The site on this Lactobacillales peptidase poses a problem of mixed chemistry. Aliphatic and aromatic side chains, many of them on loops, lie among acidic groups and stretches of accessible backbone. A partner has to cover the nonpolar surface without stranding polar groups that would otherwise bond to water.

The target sequence is: MSKKLMIQKETSISLNDSETINLASLRFDLKQFKLPQRFVVAKSDIQMRMEREQNHVGERVETGLMTLTFKVYDRAFVELVLNNGGTELGSPITIVVEHQEELPILDNYEDGELIPIRFNGLNIYPRKIQKKSFVGEGQPMIDTWQFAALKISADSYQLGEVNEPNTPAK

The starting binder, a helical miniprotein of 72 residues, is: SMSFEEQFYELVDLLLEKFKGNKEAVEFTKLVLNALKQGWVDPRGAFEIIRDVLGKHSPELKELIDEIIKNN

Predicted starting complex, target first:
Amino acid sequence: MSKKLMIQKETSISLNDSETINLASLRFDLKQFKLPQRFVVAKSDIQMRMEREQNHVGERVETGLMTLTFKVYDRAFVELVLNNGGTELGSPITIVVEHQEELPILDNYEDGELIPIRFNGLNIYPRKIQKKSFVGEGQPMIDTWQFAALKISADSYQLGEVNEPNTPAK
Amino acid sequence: SMSFEEQFYELVDLLLEKFKGNKEAVEFTKLVLNALKQGWVDPRGAFEIIRDVLGKHSPELKELIDEIIKNN
């Protein structure tokens, strides 16, 4: 029997050019992803900013809430590497936790110490990023917005004394 | 014969060529490819994500992906 090729140059598929896929509202089923169950973070990889919103007259005012950004590593992979004398921890994953009333307590941790961390309510969605795009010889580069990255957010986190896996958004 | 992951790379090439006039389709295809390369999804997850999102707007693509998944 002849071997059937599933994908060929002449394979006929089409997409309605007038339809909008609506990437901005897209949210992923975490079951389709192979994210690490457990993470670690160094305190230097935790960033914090005060949230702001516009009031009725257009002024940006602080809300009293914090957005925390964590650059985390796969705990199991890191432990495997370090236990075998390696130093390459892999690529970090950025997780954003919004609307937090309190800052993390970091006083007990040394710089560079990898701290166990657990996230609740994980969600994955496309994010627009700004890119400089070439438009022609002798023309300035322009700023364009593209959906070029997936973003991960969580509802809350637990730092330090956690061995339980992360949980997805409900 | 081509591995399941290699078949996904072939799908990406097809989508980028056939859907090059649709910015969102191209961007989404690249997002899923990057997720696979980063190890966030395996090839089955990558195929399913493309099917679930782009296949809503392309019955031919949905059928193609369903057949590929069935045979792997």

The structures and binding outcomes here are all predictions, with no affinity measurements behind them. Each trial makes one or more swaps in the binder and compares the variant with the reference, the best-ranked design up to that point.

## Trial 1: W40L

Per the model, binding after W40L moves upward relative to the starting design. In a binder loop, W40 lies against target F33, L150 and I152 and shares a backbone hydrogen bond with target K34. Leucine keeps only the hydrogen bond, so the contacts do not explain the gain, although the smaller side chain may be easier to accommodate. W40L enters the reference.

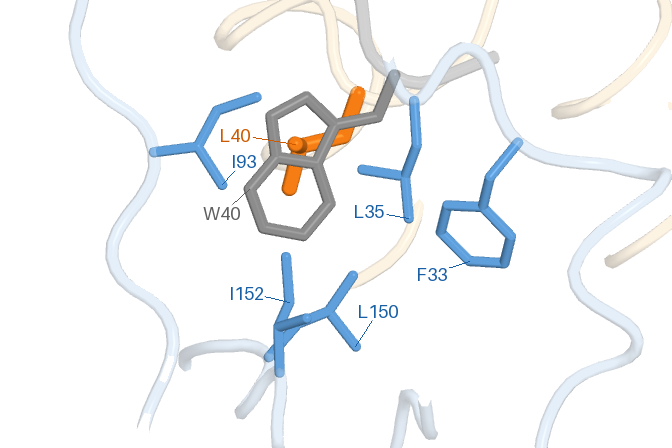
W40L beside target F33, L150 and I152, with the old side chain in gray, the new one in orange and target residues in blue. These views use one predicted model apiece and draw its polar contacts as dashes; some don't hold up in repeat predictions, and the text doesn't count them.

## Trial 2: E10Y+E67A

The E10Y+E67A variant does essentially nothing to predicted binding. In the binder's first helix, tyrosine keeps the glutamate's contact with target I7 and adds target Q8. In the fourth helix, alanine all but loses target M6. The swaps may offset each other, or each may matter little, and neither is kept.

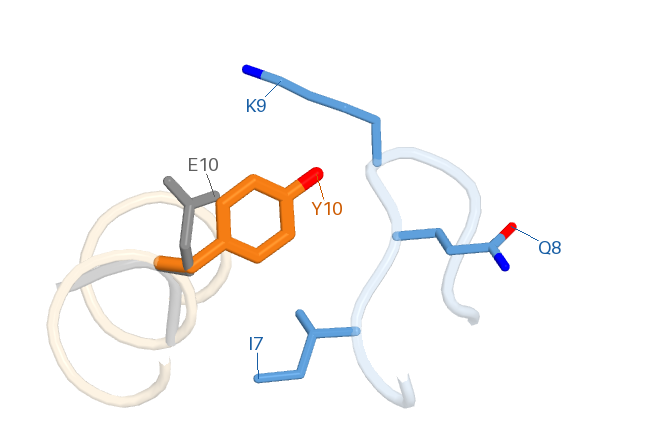
E10Y beside target I7, Q8 and K9.

## Trial 3: H57W

Swapped into the reference, H57W impairs modelled binding. H57, in the binder's third helix, rests against target E19 and shares a backbone hydrogen bond with target N16. Tryptophan retains both, hydrogen-bonds to E19 and reaches target I21. These added contacts do not account for the loss; the bulky indole may fit this partly polar loop poorly. Histidine stays.

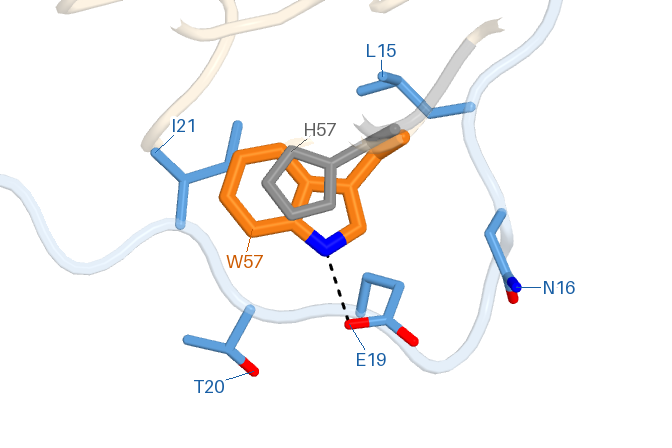
H57W near target N16, E19 and I21.

## Trial 4: E24W

With E24W included, the binder is expected to underperform the reference. E24, in the binder's second helix, hydrogen-bonds to the backbone of target I21 and N22 and lies against target I21 and L23. Tryptophan keeps only the nonpolar contact with I21, and the binder's third helix also loses contacts. An indole cannot accept hydrogen bonds as a carboxylate does, a likely reason for the loss. The swap is dropped.

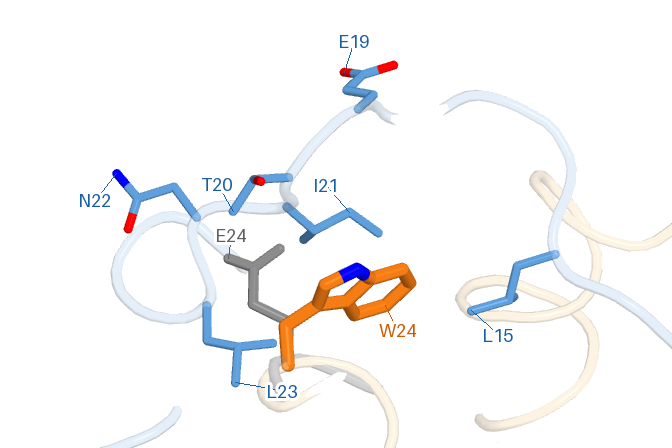
E24W near target I21, N22 and L23.

## Trial 5: I49S

With I49S in place, the binder appears in the model to fall short of the reference. From the binder's third helix, I49 nestles among target F28, Q32 and F33. Serine offers only a hydrogen bond to Q32, probably poor compensation for uncovering the aromatic rings. Isoleucine is retained.

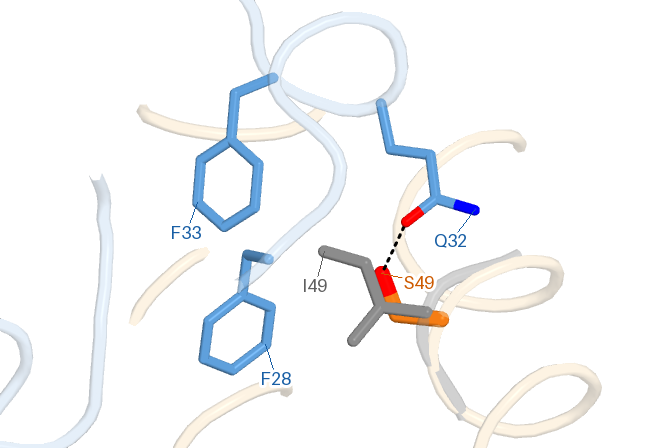
I49S beside target F28, Q32 and F33.

## Trial 6: K23F+I49L

K23F+I49L is a predicted loss for binding. In the binder's second helix, K23 only grazes target W145, whereas phenylalanine meets target F147. Binder L49 touches target F28, Q32 and F33 just as isoleucine does, while binder L54 loses target I21. The cost could lie in the lost charge or in leucine's different branching, and the trial cannot separate them. Neither swap is kept.

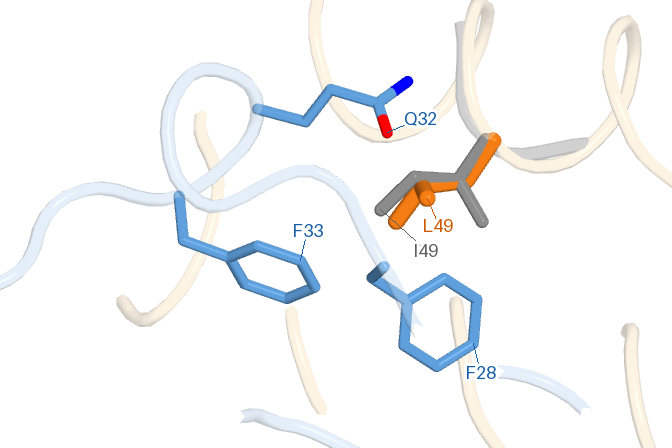
I49L beside target F28, Q32 and F33.

## Trial 7: E24S+E48W

Computed binding after E24S+E48W moves downward. Serine at binder position 24 keeps the hydrogen bond to the backbone of target I21 but no longer reaches target N22 or L23. Position 48, in the third helix, only brushes target Q32 with either side chain. Binder N22 gains contacts along the neighbouring target loop, while binder H57 and S58 lose some. Serine's shorter reach is a plausible cause, but it is not tested alone, and both swaps are set aside.

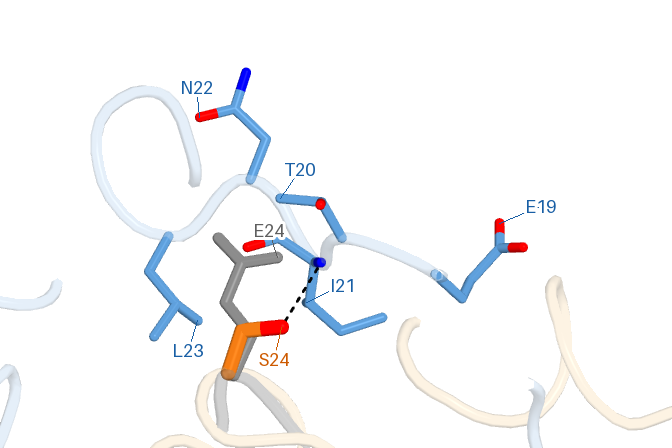
E24S near target I21, N22 and L23.

## Trial 8: E67D

E67D has essentially no effect on predicted binding. Shortening this fourth-helix side chain removes its contact with target M6, and binder L14 also loses target I7, T11 and I13. The tolerance suggests that these contacts contribute little in this setting. The reference keeps glutamate.

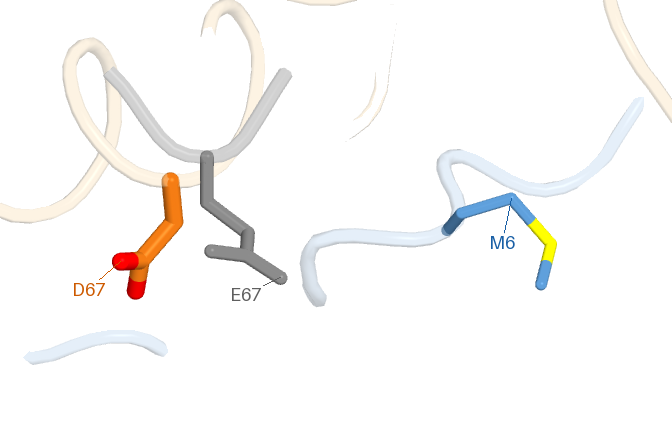
E67D near target M6.

## Trial 9: N22H+K30N

Introduced into the reference, N22H+K30N boosts modelled binding. In the loop after the binder's first helix, histidine keeps the asparagine's contact with target L15 and adds target D17. Binder position 30, in the second helix, has no lasting contact before or after. An imidazole could suit a spot between a leucine and an acid, but the credit belongs to the pair. Both swaps join W40L in the reference.

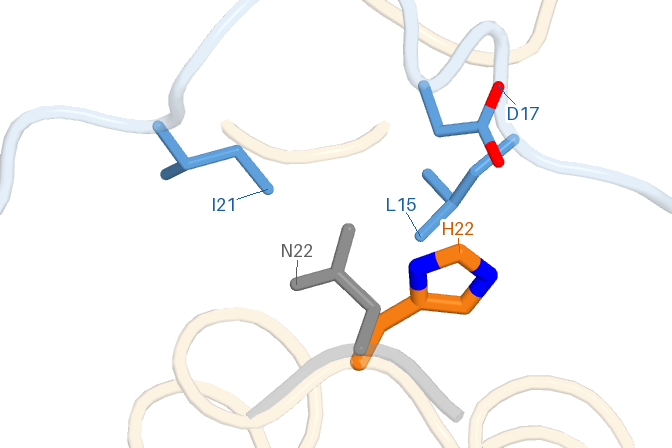
N22H beside target L15, D17 and I21.

## Trial 10: L40W

As long as it carries L40W, the binder is predicted to trail the reference. Binder L40 now touches target F33 and I93. Restoring tryptophan trades I93 for target L150 and I152 and preserves the backbone bond to target K34. The result agrees with the first trial: the indole reaches more of the target, yet leucine ranks higher and stays.

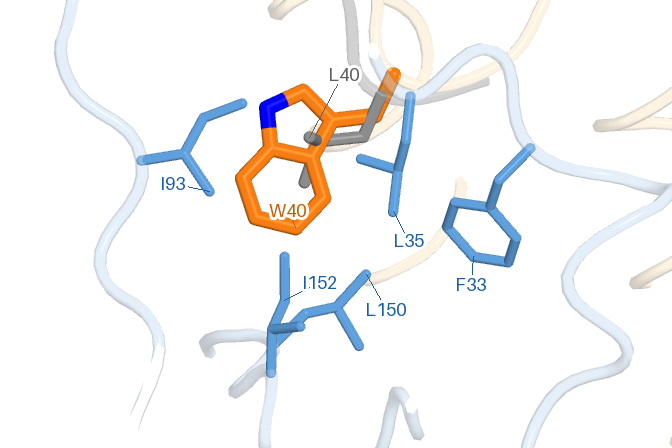
L40W among target F33, I93, L150 and I152.

## Trial 11: F19L

With F19L in place, the modelled binder appears to underperform the reference. F19, in the binder's first helix, spreads its ring along target I13, S14 and L15, whereas leucine reaches only L15. Contacts also shift elsewhere, with binder E24 losing target L23 and binder E27 losing target Q146. Thinner coverage and these wider shifts may together explain the loss. The swap is not kept.

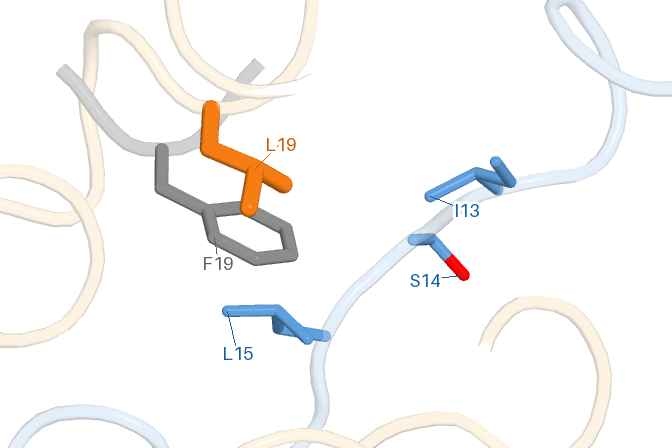
F19L beside target I13, S14 and L15.

## Trial 12: F19M

F19M is binding-neutral in the prediction. Like leucine, methionine retains only target L15, so losing the ring cannot alone explain the previous result. A flexible, unbranched chain may adapt better to the target loop, and a new contact between binder L61 and target I13 may compensate. Phenylalanine remains in the reference.

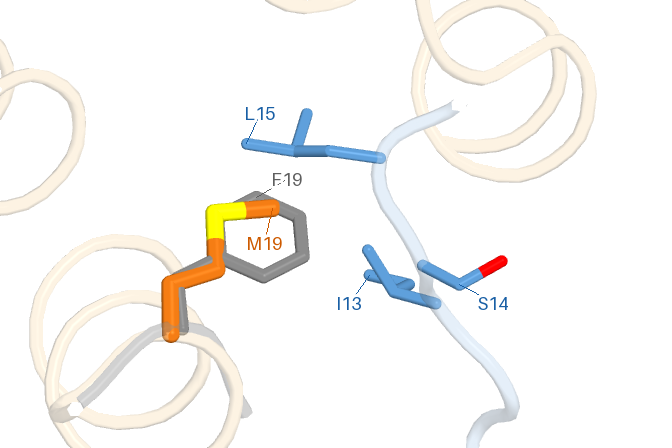
F19M beside target I13, S14 and L15.

## Trial 13: L40E+E67D

Per the model, binding after L40E+E67D falls below that of the reference. Glutamate in the binder loop keeps the backbone bond to target K34 but gives up target F33 and I93, and binder D67 again loses target M6. Since E67D alone is neutral in an earlier reference, the likelier cause is a charge placed beside nonpolar surface. Neither swap is carried forward.

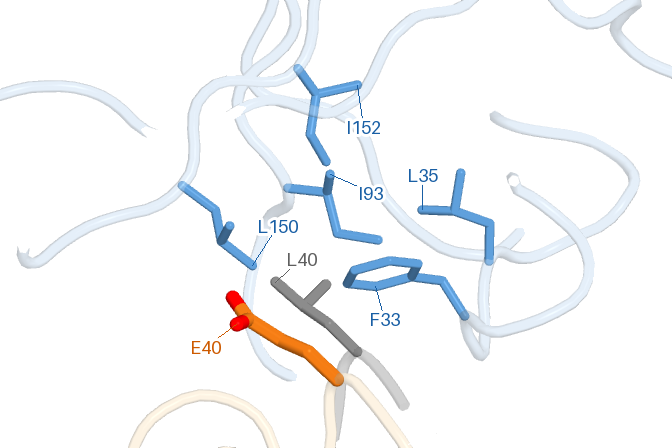
L40E near target F33, L35 and I93.

## Trial 14: L40Q

The L40Q variant reduces predicted binding. Glutamine also holds the backbone bond to target K34 while losing target F33 and I93. Because it is uncharged, polarity alone seems enough to incur a cost. Taken with the tryptophan results, this suggests that binder position 40 suits a nonpolar side chain of moderate size. Leucine stays.

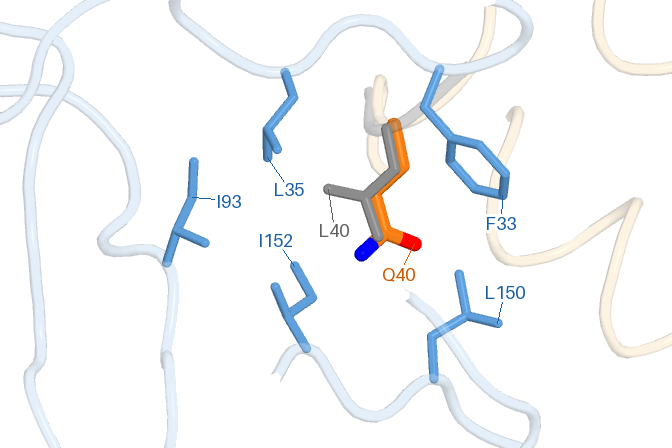
L40Q near target F33, L35 and I93.

## Trial 15: F28L

Swapped into the reference, F28L strengthens computed binding. The binder's F28, in the second helix, lies against target L23, L26 and F28, and leucine keeps all but L26. Meanwhile binder L31 gains target F147 and A148, and binder L61 gains target I13. The smaller side chain may let the surrounding surfaces settle closer while keeping the patch nonpolar. F28L enters the reference.

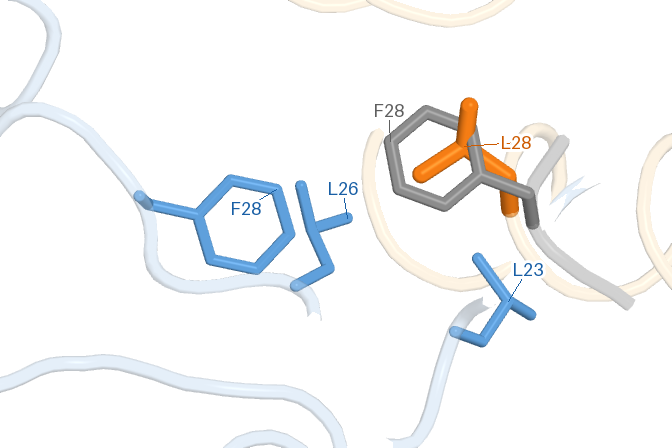
Binder swap F28L beside target L23, L26 and F28.

## Trial 16: L61M

With L61M included, the binder is expected to track the reference closely. L61, in the binder's fourth helix, rests on target I13, which methionine only skims. Other binder side chains also cover I13, which may make this contact dispensable. The reference is unchanged.

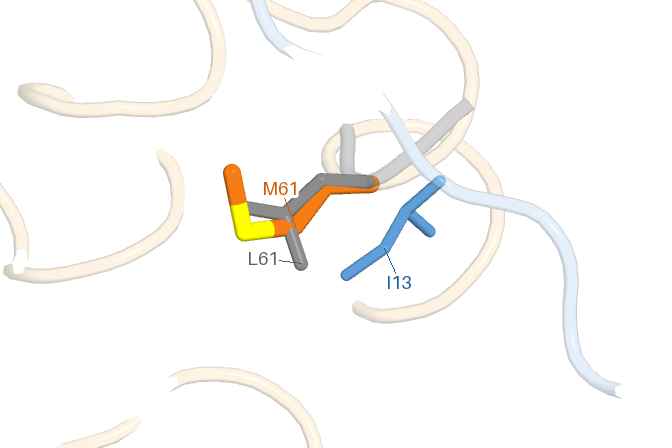
L61M near target I13.

## Trial 17: V53Y

With V53Y in place, the binder appears to match the reference in predicted binding. V53, in the binder's third helix, touches target L26, and tyrosine extends to target F28 as well. There seems to be room for a ring here but no net reward for it, and valine is kept.

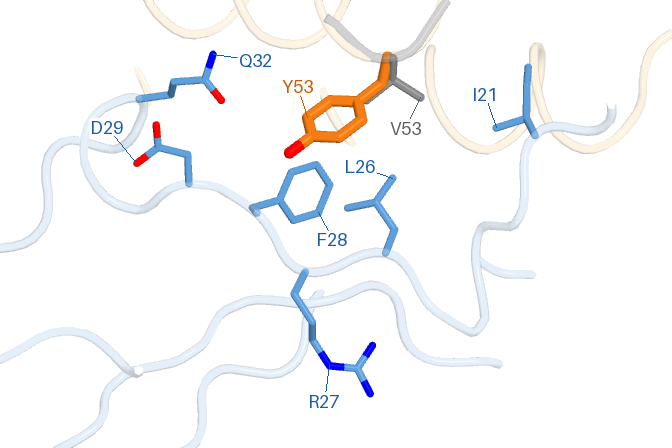
V53Y near target I21, L26 and F28.

## Trial 18: H57K

H57K is predicted to be binding-neutral. Lysine preserves the backbone bond to target N16 and the contacts with target E19 and I21. It adds target T20 and replaces the hydrogen bond to E19 with a salt bridge. The ion pair may only repay the cost of taking its charges out of water, while the slim chain may fit where tryptophan does not. Histidine stays.

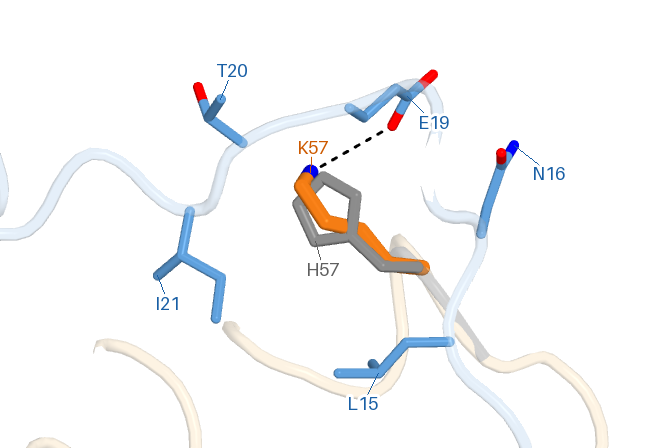
H57K near target N16, E19, T20 and I21.

## What the target asks of a binder

The best design of the series carries N22H+F28L+K30N+W40L, and its predicted binding is far better than that of the start, with a confidently modelled interface.

Its sequence is: SMSFEEQFYELVDLLLEKFKGHKEAVELTNLVLNALKQGLVDPRGAFEIIRDVLGKHSPELKELIDEIIKNN

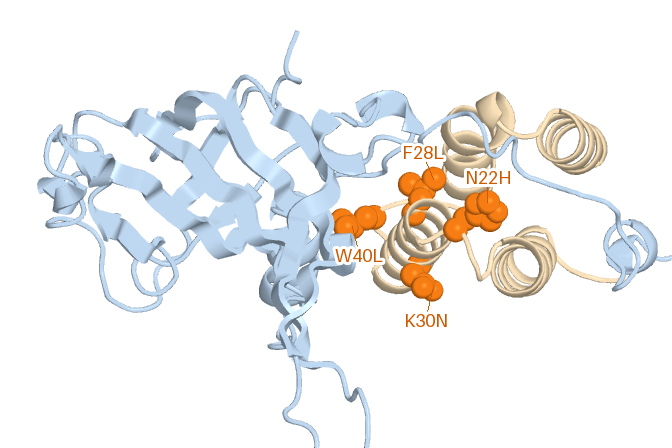
The final complex, with the target in pale blue, the binder in pale orange and the side chains that differ from the start as orange spheres.

The predictions favor medium-sized aliphatic side chains against the nonpolar surface around target L23, F28 and F33. Leucine outranks the aromatic residues tried at binder positions 28 and 40, and isoleucine outranks serine at 49. Along target I13 to L15, binder position 19 takes phenylalanine or methionine. Binder E27 and L31 engage the target strand around F147, though no swap tests them.

At the polar contacts, the predictions favor glutamate at binder position 24, where it can reach the target backbone, although those hydrogen bonds do not persist in the final model. Histidine or lysine serves at binder position 57, opposite target E19, and binder H22 and N30 are favored as a pair. Binder positions 10, 53, 61 and 67 tolerate the swaps tried without benefiting from them.

The modelled results argue against polar side chains at binder positions 40 and 49, tryptophan at 24, 40 or 57, and leucine at 19. They also argue against adding bulk merely to touch more of the target, since predicted binding here appears to depend more on how well a side chain's size and polarity match its surroundings.